Interviewer: The design is a 73-residue minibinder against a LysR family transcriptional regulator from Pseudomonadota.

The target is: MRLEWLEDILAVLETGSLAAAAERRCVTQPAFSRRIMAIEAHLGVELIERARKPSRPKPALRDQRERIHELAAGLRDLRNDLQRHDRETQNSLVISCQHAITTSVAPTLVRGLGGEPHLNVRLRSGNREECFAQLVTRQADIALLYQTHREPLAGADDYVELIELGPEPLLPVFPTRRLDELAAARTAGGIPVVAYPADVFLGKVTRQEIFPDLELLVHPRAETALTPAIKELVCAGVGVGWLPRSLVAAELRAGVLQDLSGDLPSCTMTIAAMRLRTNRLASVERVWRAVGEFRAGE

The starting binder is: SEIDAFLDERYPGLRSYPDLRNILRTFLARHPETGRRFVESVAADRGETPERAGRRLFELMFEAEREDERRRR

Computed backbone of the complex, before any changes:
């Protein structure tokens, strides 16, 4: 009996179908069906009623649902404890970042940790909720998250420690050499925009904090969730993009990109580092001190 | 405690995730009615994993804190 088998069985129990379970388990339905049949062969018992369509879990399997959940939880806990111990002996650290932070601030932070000999840092990318869930299940040791006035990181201070790393302005930028093209579009009552999708954090921030205050029609010209690609599209003159200052700092200093925040709305986010107060791994304590110094060295 | 007894009865699987349990216990102390509805919802959802519960709890804590701030203003 293996944890993967329990997770496959739970996926069938939770979804009620092999097709939906396969999707949840991120495999093809034929591959998933073969995995279930292999489990059945090993146990010497049929778990799935296949004589009817659609195939469904047998009543005997459904009756064991809660026991299967408890066993899977116990095995996951043991695996996580063993992995945590292994990370301690290998001097390693997992940092979970919101997607945009992975490409903007995290590289600078990790470079600043280079004074820690033999430290192995893994960066993981996710949305805010995923980063928090990874933290509280010990799959990550530190989370790097954005705050805004509408979406603060509050309400868990007793169990999480939070260090604000600094402001991260989200700035409207456009190529300096092409400002006359932008001026022509603005005279016509609109602006071309390189946008984030509505379902990513920066897409939510721009639609909540920026576009309502914009007195021009937004004409989307390109859309991507990949922040570095937005920067390249902006540099090519495709449209105005709202980009984190840390990502475009060099282009602003060189005058390649113009900061339009004096004329167009902008917002400022805060970047915060978060950890569990109960996470006392020696590698985490050393890195957390360095994170505090990173903020102070600004 | 009364909150610990409630969690042990309604969501015993949290014993394997002590950090999530501790955060949920604090949330229950601050927001007893909302917290109890959350625990009942999680207990009723047989497909709920601790990771999914953690994601849902984060969203709930954020909304509860925003409502508290609005009332203070």
């Amino acid at each position: 009996m293996r944890l993967e088998w329990l997770e496959d069985i739970l996926a069938v129990l939770e979804t009620g179908s092999l097709a939906a379970a396969a999707e949840r388990r991120c495999v093809t339905q034929p591959a998933f069906s073969r995995r279930i049949m292999a489990i059945e062969a090993h146990l010497g018992v049929e778990l799935i009623e296949r004589a009817r369509k659609p195939s469904r879990p047998k009543p005997a399997l459904r009756d064991q649902r809660e026991r299967i959940h408890e066993l899977a939880a116990g095995l996951r806990d043991l695996r996580n404890d063993l992995q945590r111990h292994d990370r301690e002996t290998q001097n390693s650290l997992v940092i979970s970042c919101q997607h945009a932070i992975t490409t903007s601030v995290a590289p600078t932070l990790v470079r600043g940790l280079g004074g820690e000999p033999h430290l192995n840092v893994r960066l993981r990318s996710g949305n805010r909720e995923e980063c928090f869930a990874q933290l509280v299940t010990r799959q990550a040791d530190i989370a790097l998250l954005y705050q805004t006035h509408r979406e603060p990181l509050a309400g868990a201070d007793d169990y999480v420690e939070l260090i604000e790393l600094g402001p991260e302005p989200l700035l409207p930028v456009f190529p300096t050499r092409r400002l006359d093209e932008l001026a022509a579009a603005r005279t016509a009552g609109g602006i071309p925009v390189v946008a984030y999708p509505a379902d990513v954090f920066l897409g939510k921030v721009t639609r909540q904090e920026i576009f309502p205050d914009l007195e021009l029609l937004v004409h989307p010209r390109a859309e991507t969730a990949l922040t570095p690609a937005i920067k390249e599209l902006v540099c090519a003159g495709v449209g105005v993009g709202w980009l984190p200052r840390s990502l475009v700092a060099a282009e602003l200093r060189a005058g390649v990109l113009q900061d339009l925040s004096g004329d167009l709305p902008s917002c400022t986010m805060t970047i915060a580092a978060m950890r569990l107060r109960t996470n006392r791994l020696a590698s985490v304590e050393r890195v957390w001190r360095a994170v505090g110094e990173f903020r102070a060295g600004e | 405690s009364e909150i610990d007894a409630f969690l042990d009865e309604r969501y015993p699987g949290l014993r394997s995730y002590p950090d999530l349990r501790n955060i949920l216990r604090t949330f229950l102390a601050r927001h007893p009615e909302t917290g109890r509805r959350f625990v009942e919802s999680v207990a009723a959802d047989r497909g709920e994993t601790p990771e999914r519960a953690g994601r849902r709890l984060f969203e709930l804590m954020f909304e509860a804190e925003r409502e508290d701030e609005r009332r203070r203003r």

How does it sit?

Designer: Mainly on two helices. In helix 3, binder Asp19 forms a salt bridge with target Arg138, and binder Ile23 rests against target Val136 and Tyr159. In helix 5, binder Phe58 lies among target Arg128, Glu129, Phe132 and Leu153. All structures and outcomes here are computed predictions, untested by experiment.

Interviewer: With that as the baseline, what do Thr26 to Ser, Glu51 to Tyr and Arg55 to Gln do?

Designer: Predicted affinity is higher, and this candidate becomes the baseline. Glu51 only grazes the target, whereas tyrosine lies against target Ala133, Gln134 and Gln139. The other two positions keep their partners. The ring may cover more surface, but no edit can be credited individually.

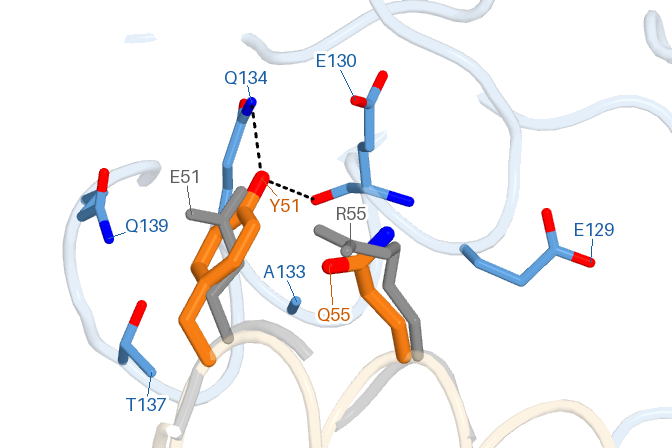
Glu51 to Tyr and Arg55 to Gln, with old side chains gray, new ones orange, and target residues, including Glu129, Ala133 and Gln134, blue. Only one of the repeated predictions is pictured each time, with dashes for its possible hydrogen bonds; the discussion ignores those that don't recur across predictions.

Interviewer: What about Arg15 to Met, Asn22 to His and Phe58 to Val?

Designer: The modelled interface deteriorates sharply, so the baseline stays. The binder cannot be placed reliably, leaving its new contacts unknown. Losing Arg15's salt bridge to target Glu66 and Phe58's large ring could both contribute.

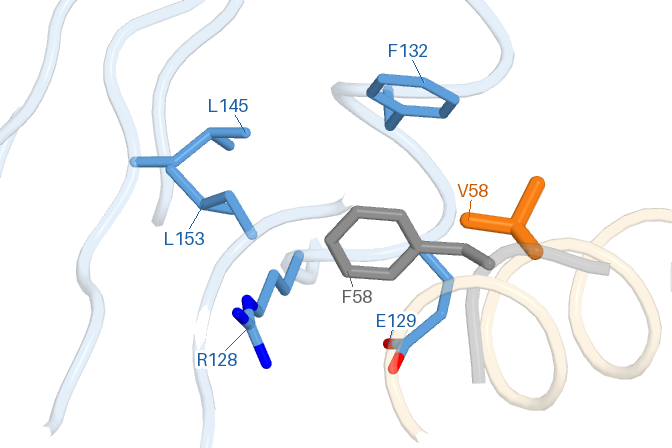
Phe58 to Val beside target Arg128, Glu129, Phe132 and Leu153.

Interviewer: And Gly54 to Phe with Glu65 to Ile?

Designer: Predicted affinity is far lower, again without a dependable pose, and both are dropped. Binder Gly54 sits near target Phe132 and Ala133, perhaps leaving no room for a ring. Binder Glu65 only brushes target Ala154, but its replacement may matter too.

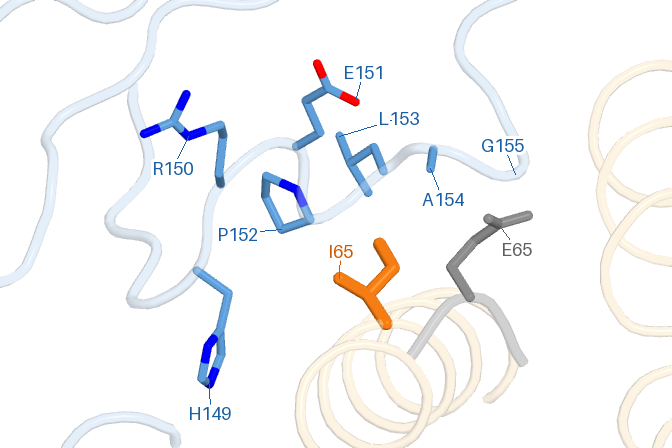
Glu65 to Ile beside the target loop from His149 to Gly155.

Interviewer: How does Ile23 to Phe with Tyr51 to Met fare?

Designer: The pair is predicted to diminish binding greatly and is discarded. Phenylalanine keeps isoleucine's contacts with target Phe132, Val136 and Val160 and adds Ala156 and Tyr159, while methionine keeps tyrosine's partners. The contacts don't explain the loss, though crowding at position 23 is possible.

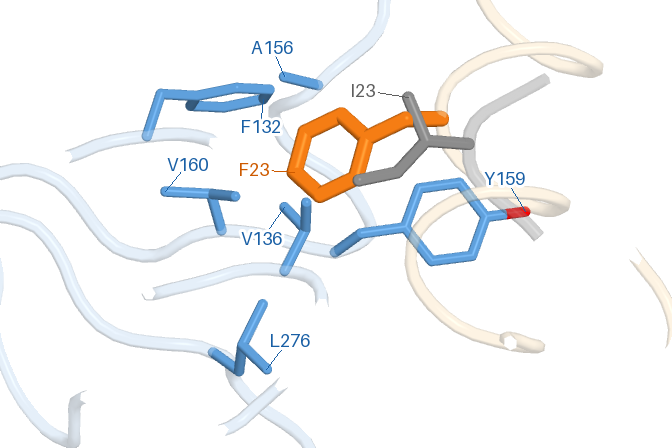
Ile23 to Phe among target Phe132, Val136, Tyr159 and Val160.

Interviewer: What happens with Tyr17 to Ser?

Designer: Predicted affinity is about the same, so the baseline keeps tyrosine. Serine gives up target Thr137, and the pose shifts: binder Leu20 leaves target Val136 while binder Met61 meets target Phe132. These changes may offset one another.

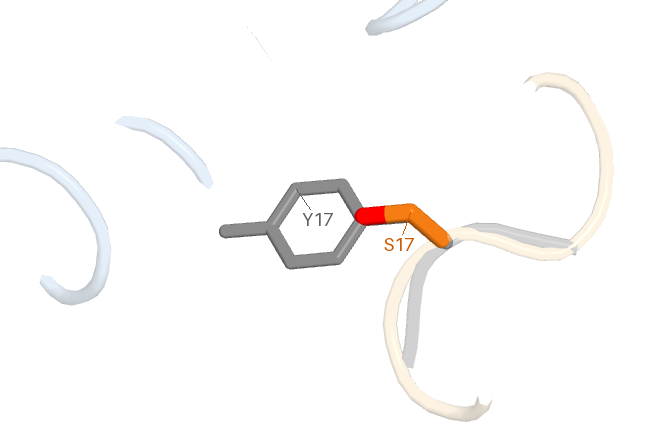
Tyr17 to Ser, with no target residue close enough to draw.

Interviewer: And Pro12 to Trp, Ser16 to Lys and Arg46 to Asn?

Designer: The modelled interface deteriorates, and none is kept. In a shifted pose, position 12 trades target His69, including a backbone hydrogen bond, for target Ala11, Glu14 and Arg24. Position 16 loses target Arg76, and position 46 loses target Thr15 and Ala20. Tryptophan's new contacts apparently don't compensate.

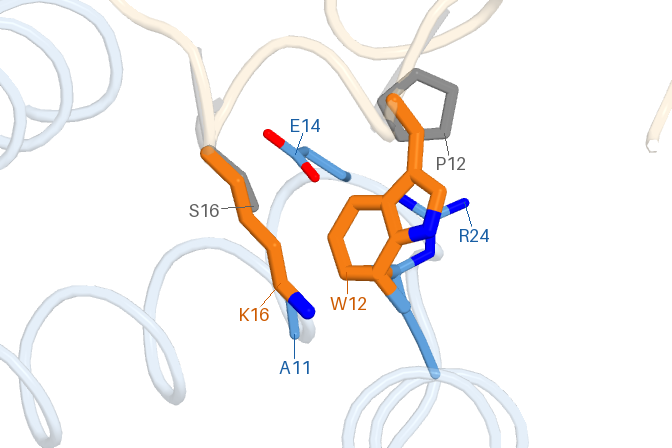
Pro12 to Trp and Ser16 to Lys, with target Ala11, Glu14 and Arg24.

Interviewer: What about Arg46 to Pro with Glu59 to Leu?

Designer: The modelled interface improves, and both enter the baseline. Binder Glu59 holds a negative charge near target Glu129; leucine keeps the contact and presumably relieves the repulsion. Proline loses arginine's contacts with target Thr15 and Ala20 and just skims Arg24, but it might stiffen the binder's loop. Either edit could be responsible.

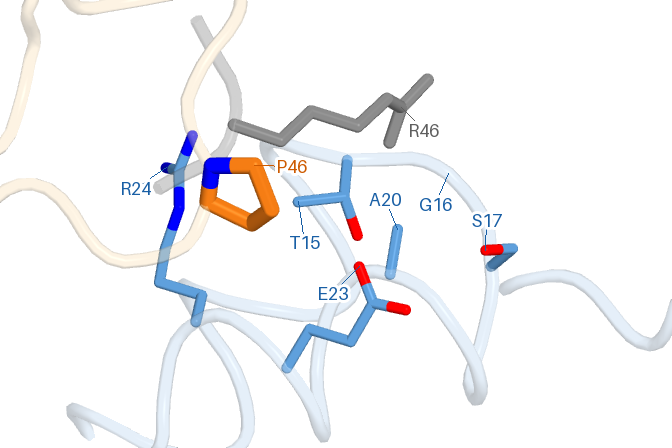
Arg46 to Pro near target Thr15, Ala20 and Arg24.

Interviewer: How does Phe62 to Gln fare?

Designer: It is predicted to boost binding and joins the baseline. Phenylalanine leans on target His149, whereas glutamine lies against target Leu153 and hydrogen bonds to the backbone of Ala154. An amide seems well suited to that loop's available backbone. Elsewhere, binder Pro46, Met61 and Arg66 gain contacts.

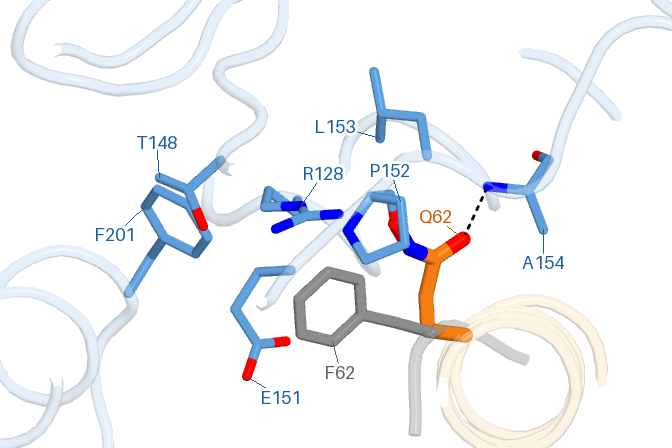
Phe62 to Gln beside target Pro152, Leu153 and Ala154.

Interviewer: And Asp8 to Glu?

Designer: Predicted binding holds level, and Asp8 stays. Neither side chain steadily touches the target. Some contacts elsewhere, including binder Pro12 with target His69, disappear at no evident cost.

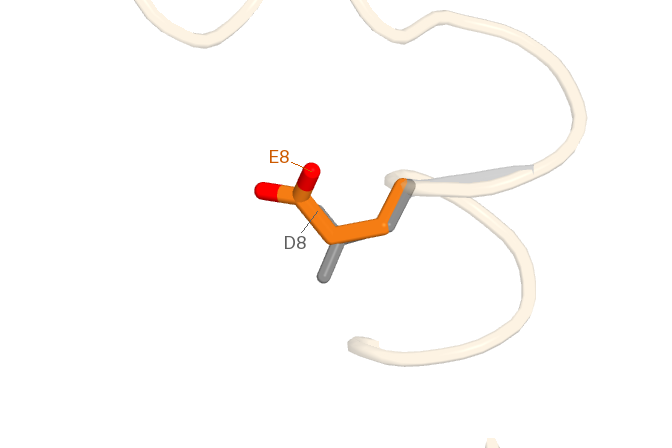
Asp8 to Glu, with no target residue near enough to show.

Interviewer: What does Arg66 to Glu do?

Designer: The modelled interface is about as good, so the baseline stands. Glutamate still touches target Arg150. It gives up a salt bridge with target Glu151 but also removes a positive charge near target Lys204, which may balance out.

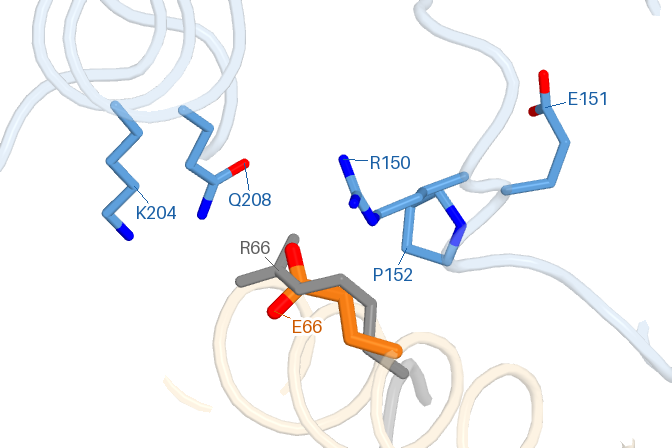
Arg66 to Glu near target Arg150, Glu151 and Lys204.

Interviewer: What about Thr49 to Trp, Phe58 to Val and Gln62 to Tyr?

Designer: Predicted affinity is much lower, and the candidate is set aside. The pose shifts, with tryptophan reaching target His69 and Ala73. Valine loses the ring's contacts with target Arg128 and Leu153, and tyrosine leaves target Leu153 and Ala154 for Phe201, Lys204 and Val205. A looser hold around target Leu153 is one plausible cause.

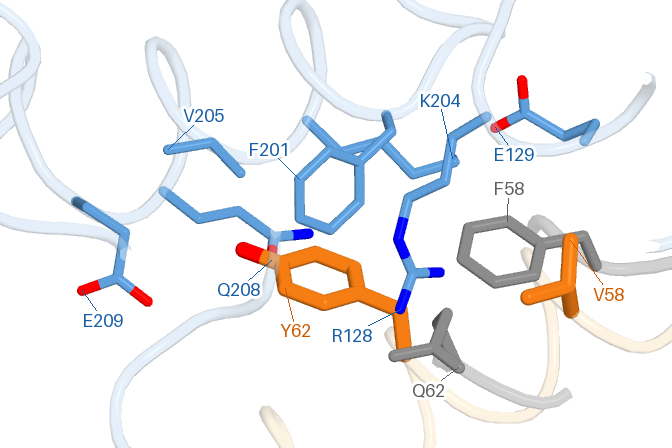
Gln62 to Tyr and Phe58 to Val, with target Arg128, Glu129, Phe201 and Lys204.

Interviewer: And Ile23 to Val with Arg73 to Glu?

Designer: There is little change in predicted affinity, and neither is adopted. Valine keeps target Phe132 but loses Val136 and Val160, while glutamate loses arginine's hydrogen bond to target His149. Binder Asp19 picks up target Val136, perhaps compensating.

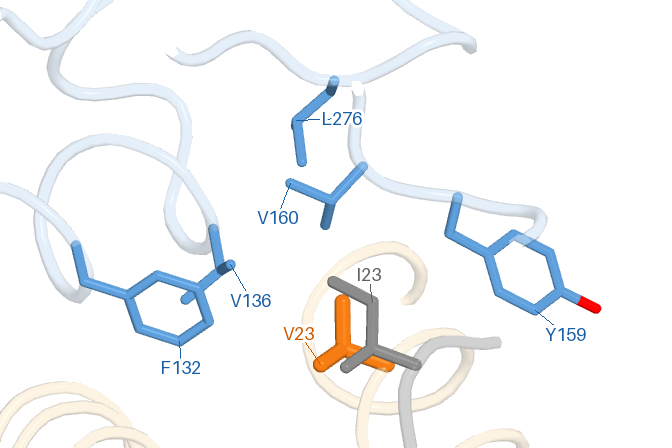
Ile23 to Val among target Phe132, Val136 and Val160.

Interviewer: How does Asn22 to Asp fare?

Designer: Modelled binding is essentially unchanged, so Asn22 remains. Both side chains rest on target Tyr159, suggesting that this contact tolerates a negative charge of similar shape.

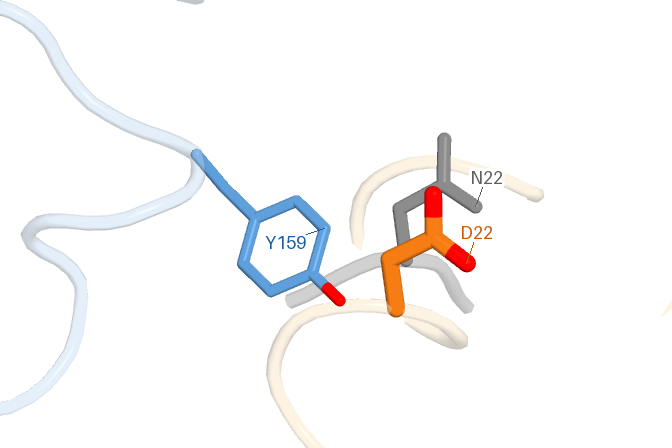
Asn22 to Asp beside target Tyr159.

Interviewer: What about Gln62 to Tyr alone?

Designer: It is predicted to diminish binding, so glutamine stays. The pose shifts, and tyrosine meets target His149, Phe201 and Lys204 and hydrogen bonds to Gln208. That apparently cannot replace glutamine's hold on target Leu153 and Ala154. The loss is smaller than with Trp49 and Val58 included, implying that one or both add harm.

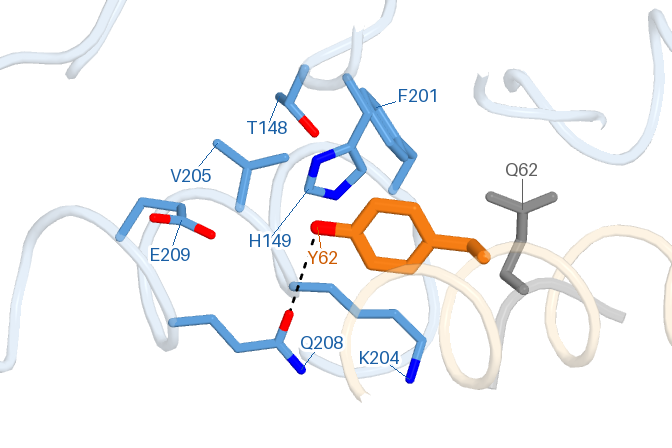
Gln62 to Tyr near target His149, Phe201, Lys204 and Gln208.

Interviewer: And Asn22 to Ser together with Gln62 to Tyr?

Designer: Predicted affinity is lower than the baseline's, and both are dropped. Serine still touches target Tyr159, while tyrosine again gives up the backbone hydrogen bond and meets target Phe201. Given its effect alone, tyrosine is the likelier cause.

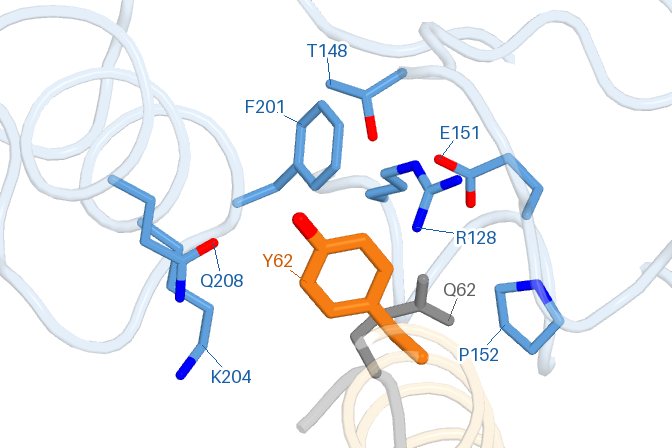
Gln62 to Tyr with target Glu151, Pro152 and Phe201.

Interviewer: What does Pro46 to Gln do?

Designer: The modelled interface neither improves nor deteriorates appreciably, so proline stays. Glutamine touches target Arg65, replacing contacts with target Thr15 and Ala20 and a backbone hydrogen bond to Arg24. Proline seems dispensable, which hints that Leu59 matters more in their shared gain.

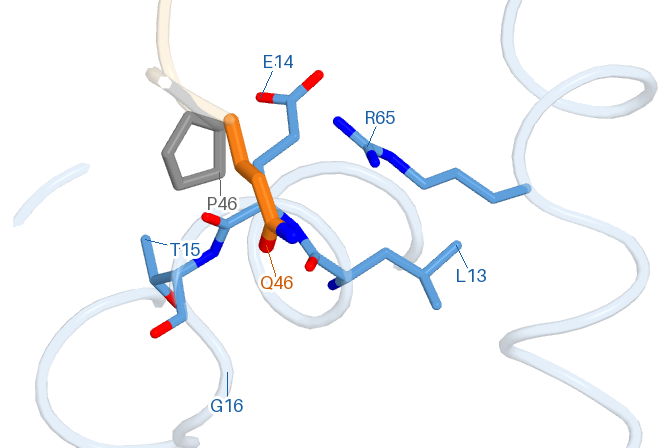
Pro46 to Gln near target Glu14, Thr15 and Arg65.

Interviewer: And Glu48 to Phe with Thr49 to Asp?

Designer: Predicted affinity is similar, and the baseline holds. The old loop residues only brush target Arg24, and the new ones merely graze target Glu14 and Arg24, probably too lightly for their chemistry to matter.

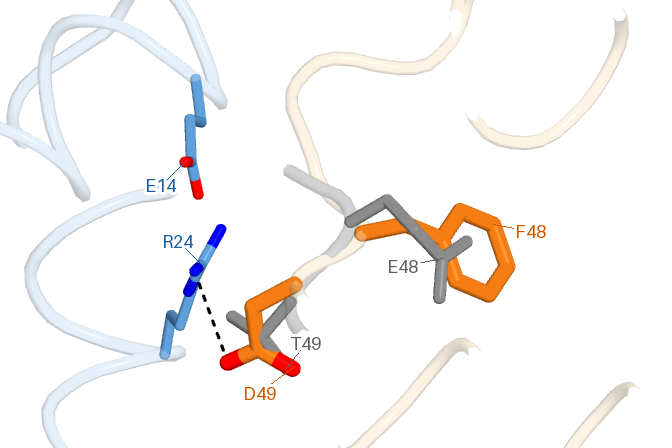
Glu48 to Phe and Thr49 to Asp near target Glu14 and Arg24.

Interviewer: Which candidate is best overall?

Designer: The one carrying Ser26, Pro46, Tyr51, Gln55, Leu59 and Gln62. Its interface is confidently modelled, and its predicted affinity is far higher than the starting design's.

Its sequence is: SEIDAFLDERYPGLRSYPDLRNILRSFLARHPETGRRFVESVAADPGETPYRAGQRLFLLMQEAEREDERRRR

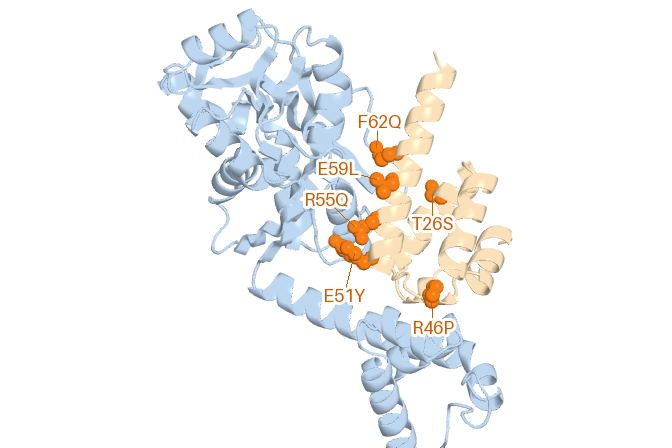
The whole final complex, with the target pale blue, the binder pale orange and side chains that differ from the start as orange spheres.

Interviewer: What does this target want from a binder?

Designer: The predictions favor hydrophobic cover around target Phe132 and Val136, with an aromatic ring at binder position 58 and a modest aliphatic residue at 23, though that evidence comes from combined edits. Binder Asp19 pairs with target Arg138 but is never varied. The clearest preference is glutamine at binder position 62, bonding to the target's loop backbone. Binder Tyr51 near target Ala133, and uncharged Leu59 beside target Glu129, both belong to favored combinations.

The predictions argue against phenylalanine or tyrosine at binder position 62 and, less certainly, against shrinking Phe58 or placing rings at 23 or 54. Binder positions 8, 17, 22, 46, 48, 49 and 66 each tolerate at least one substitution, so they appear to allow more freedom.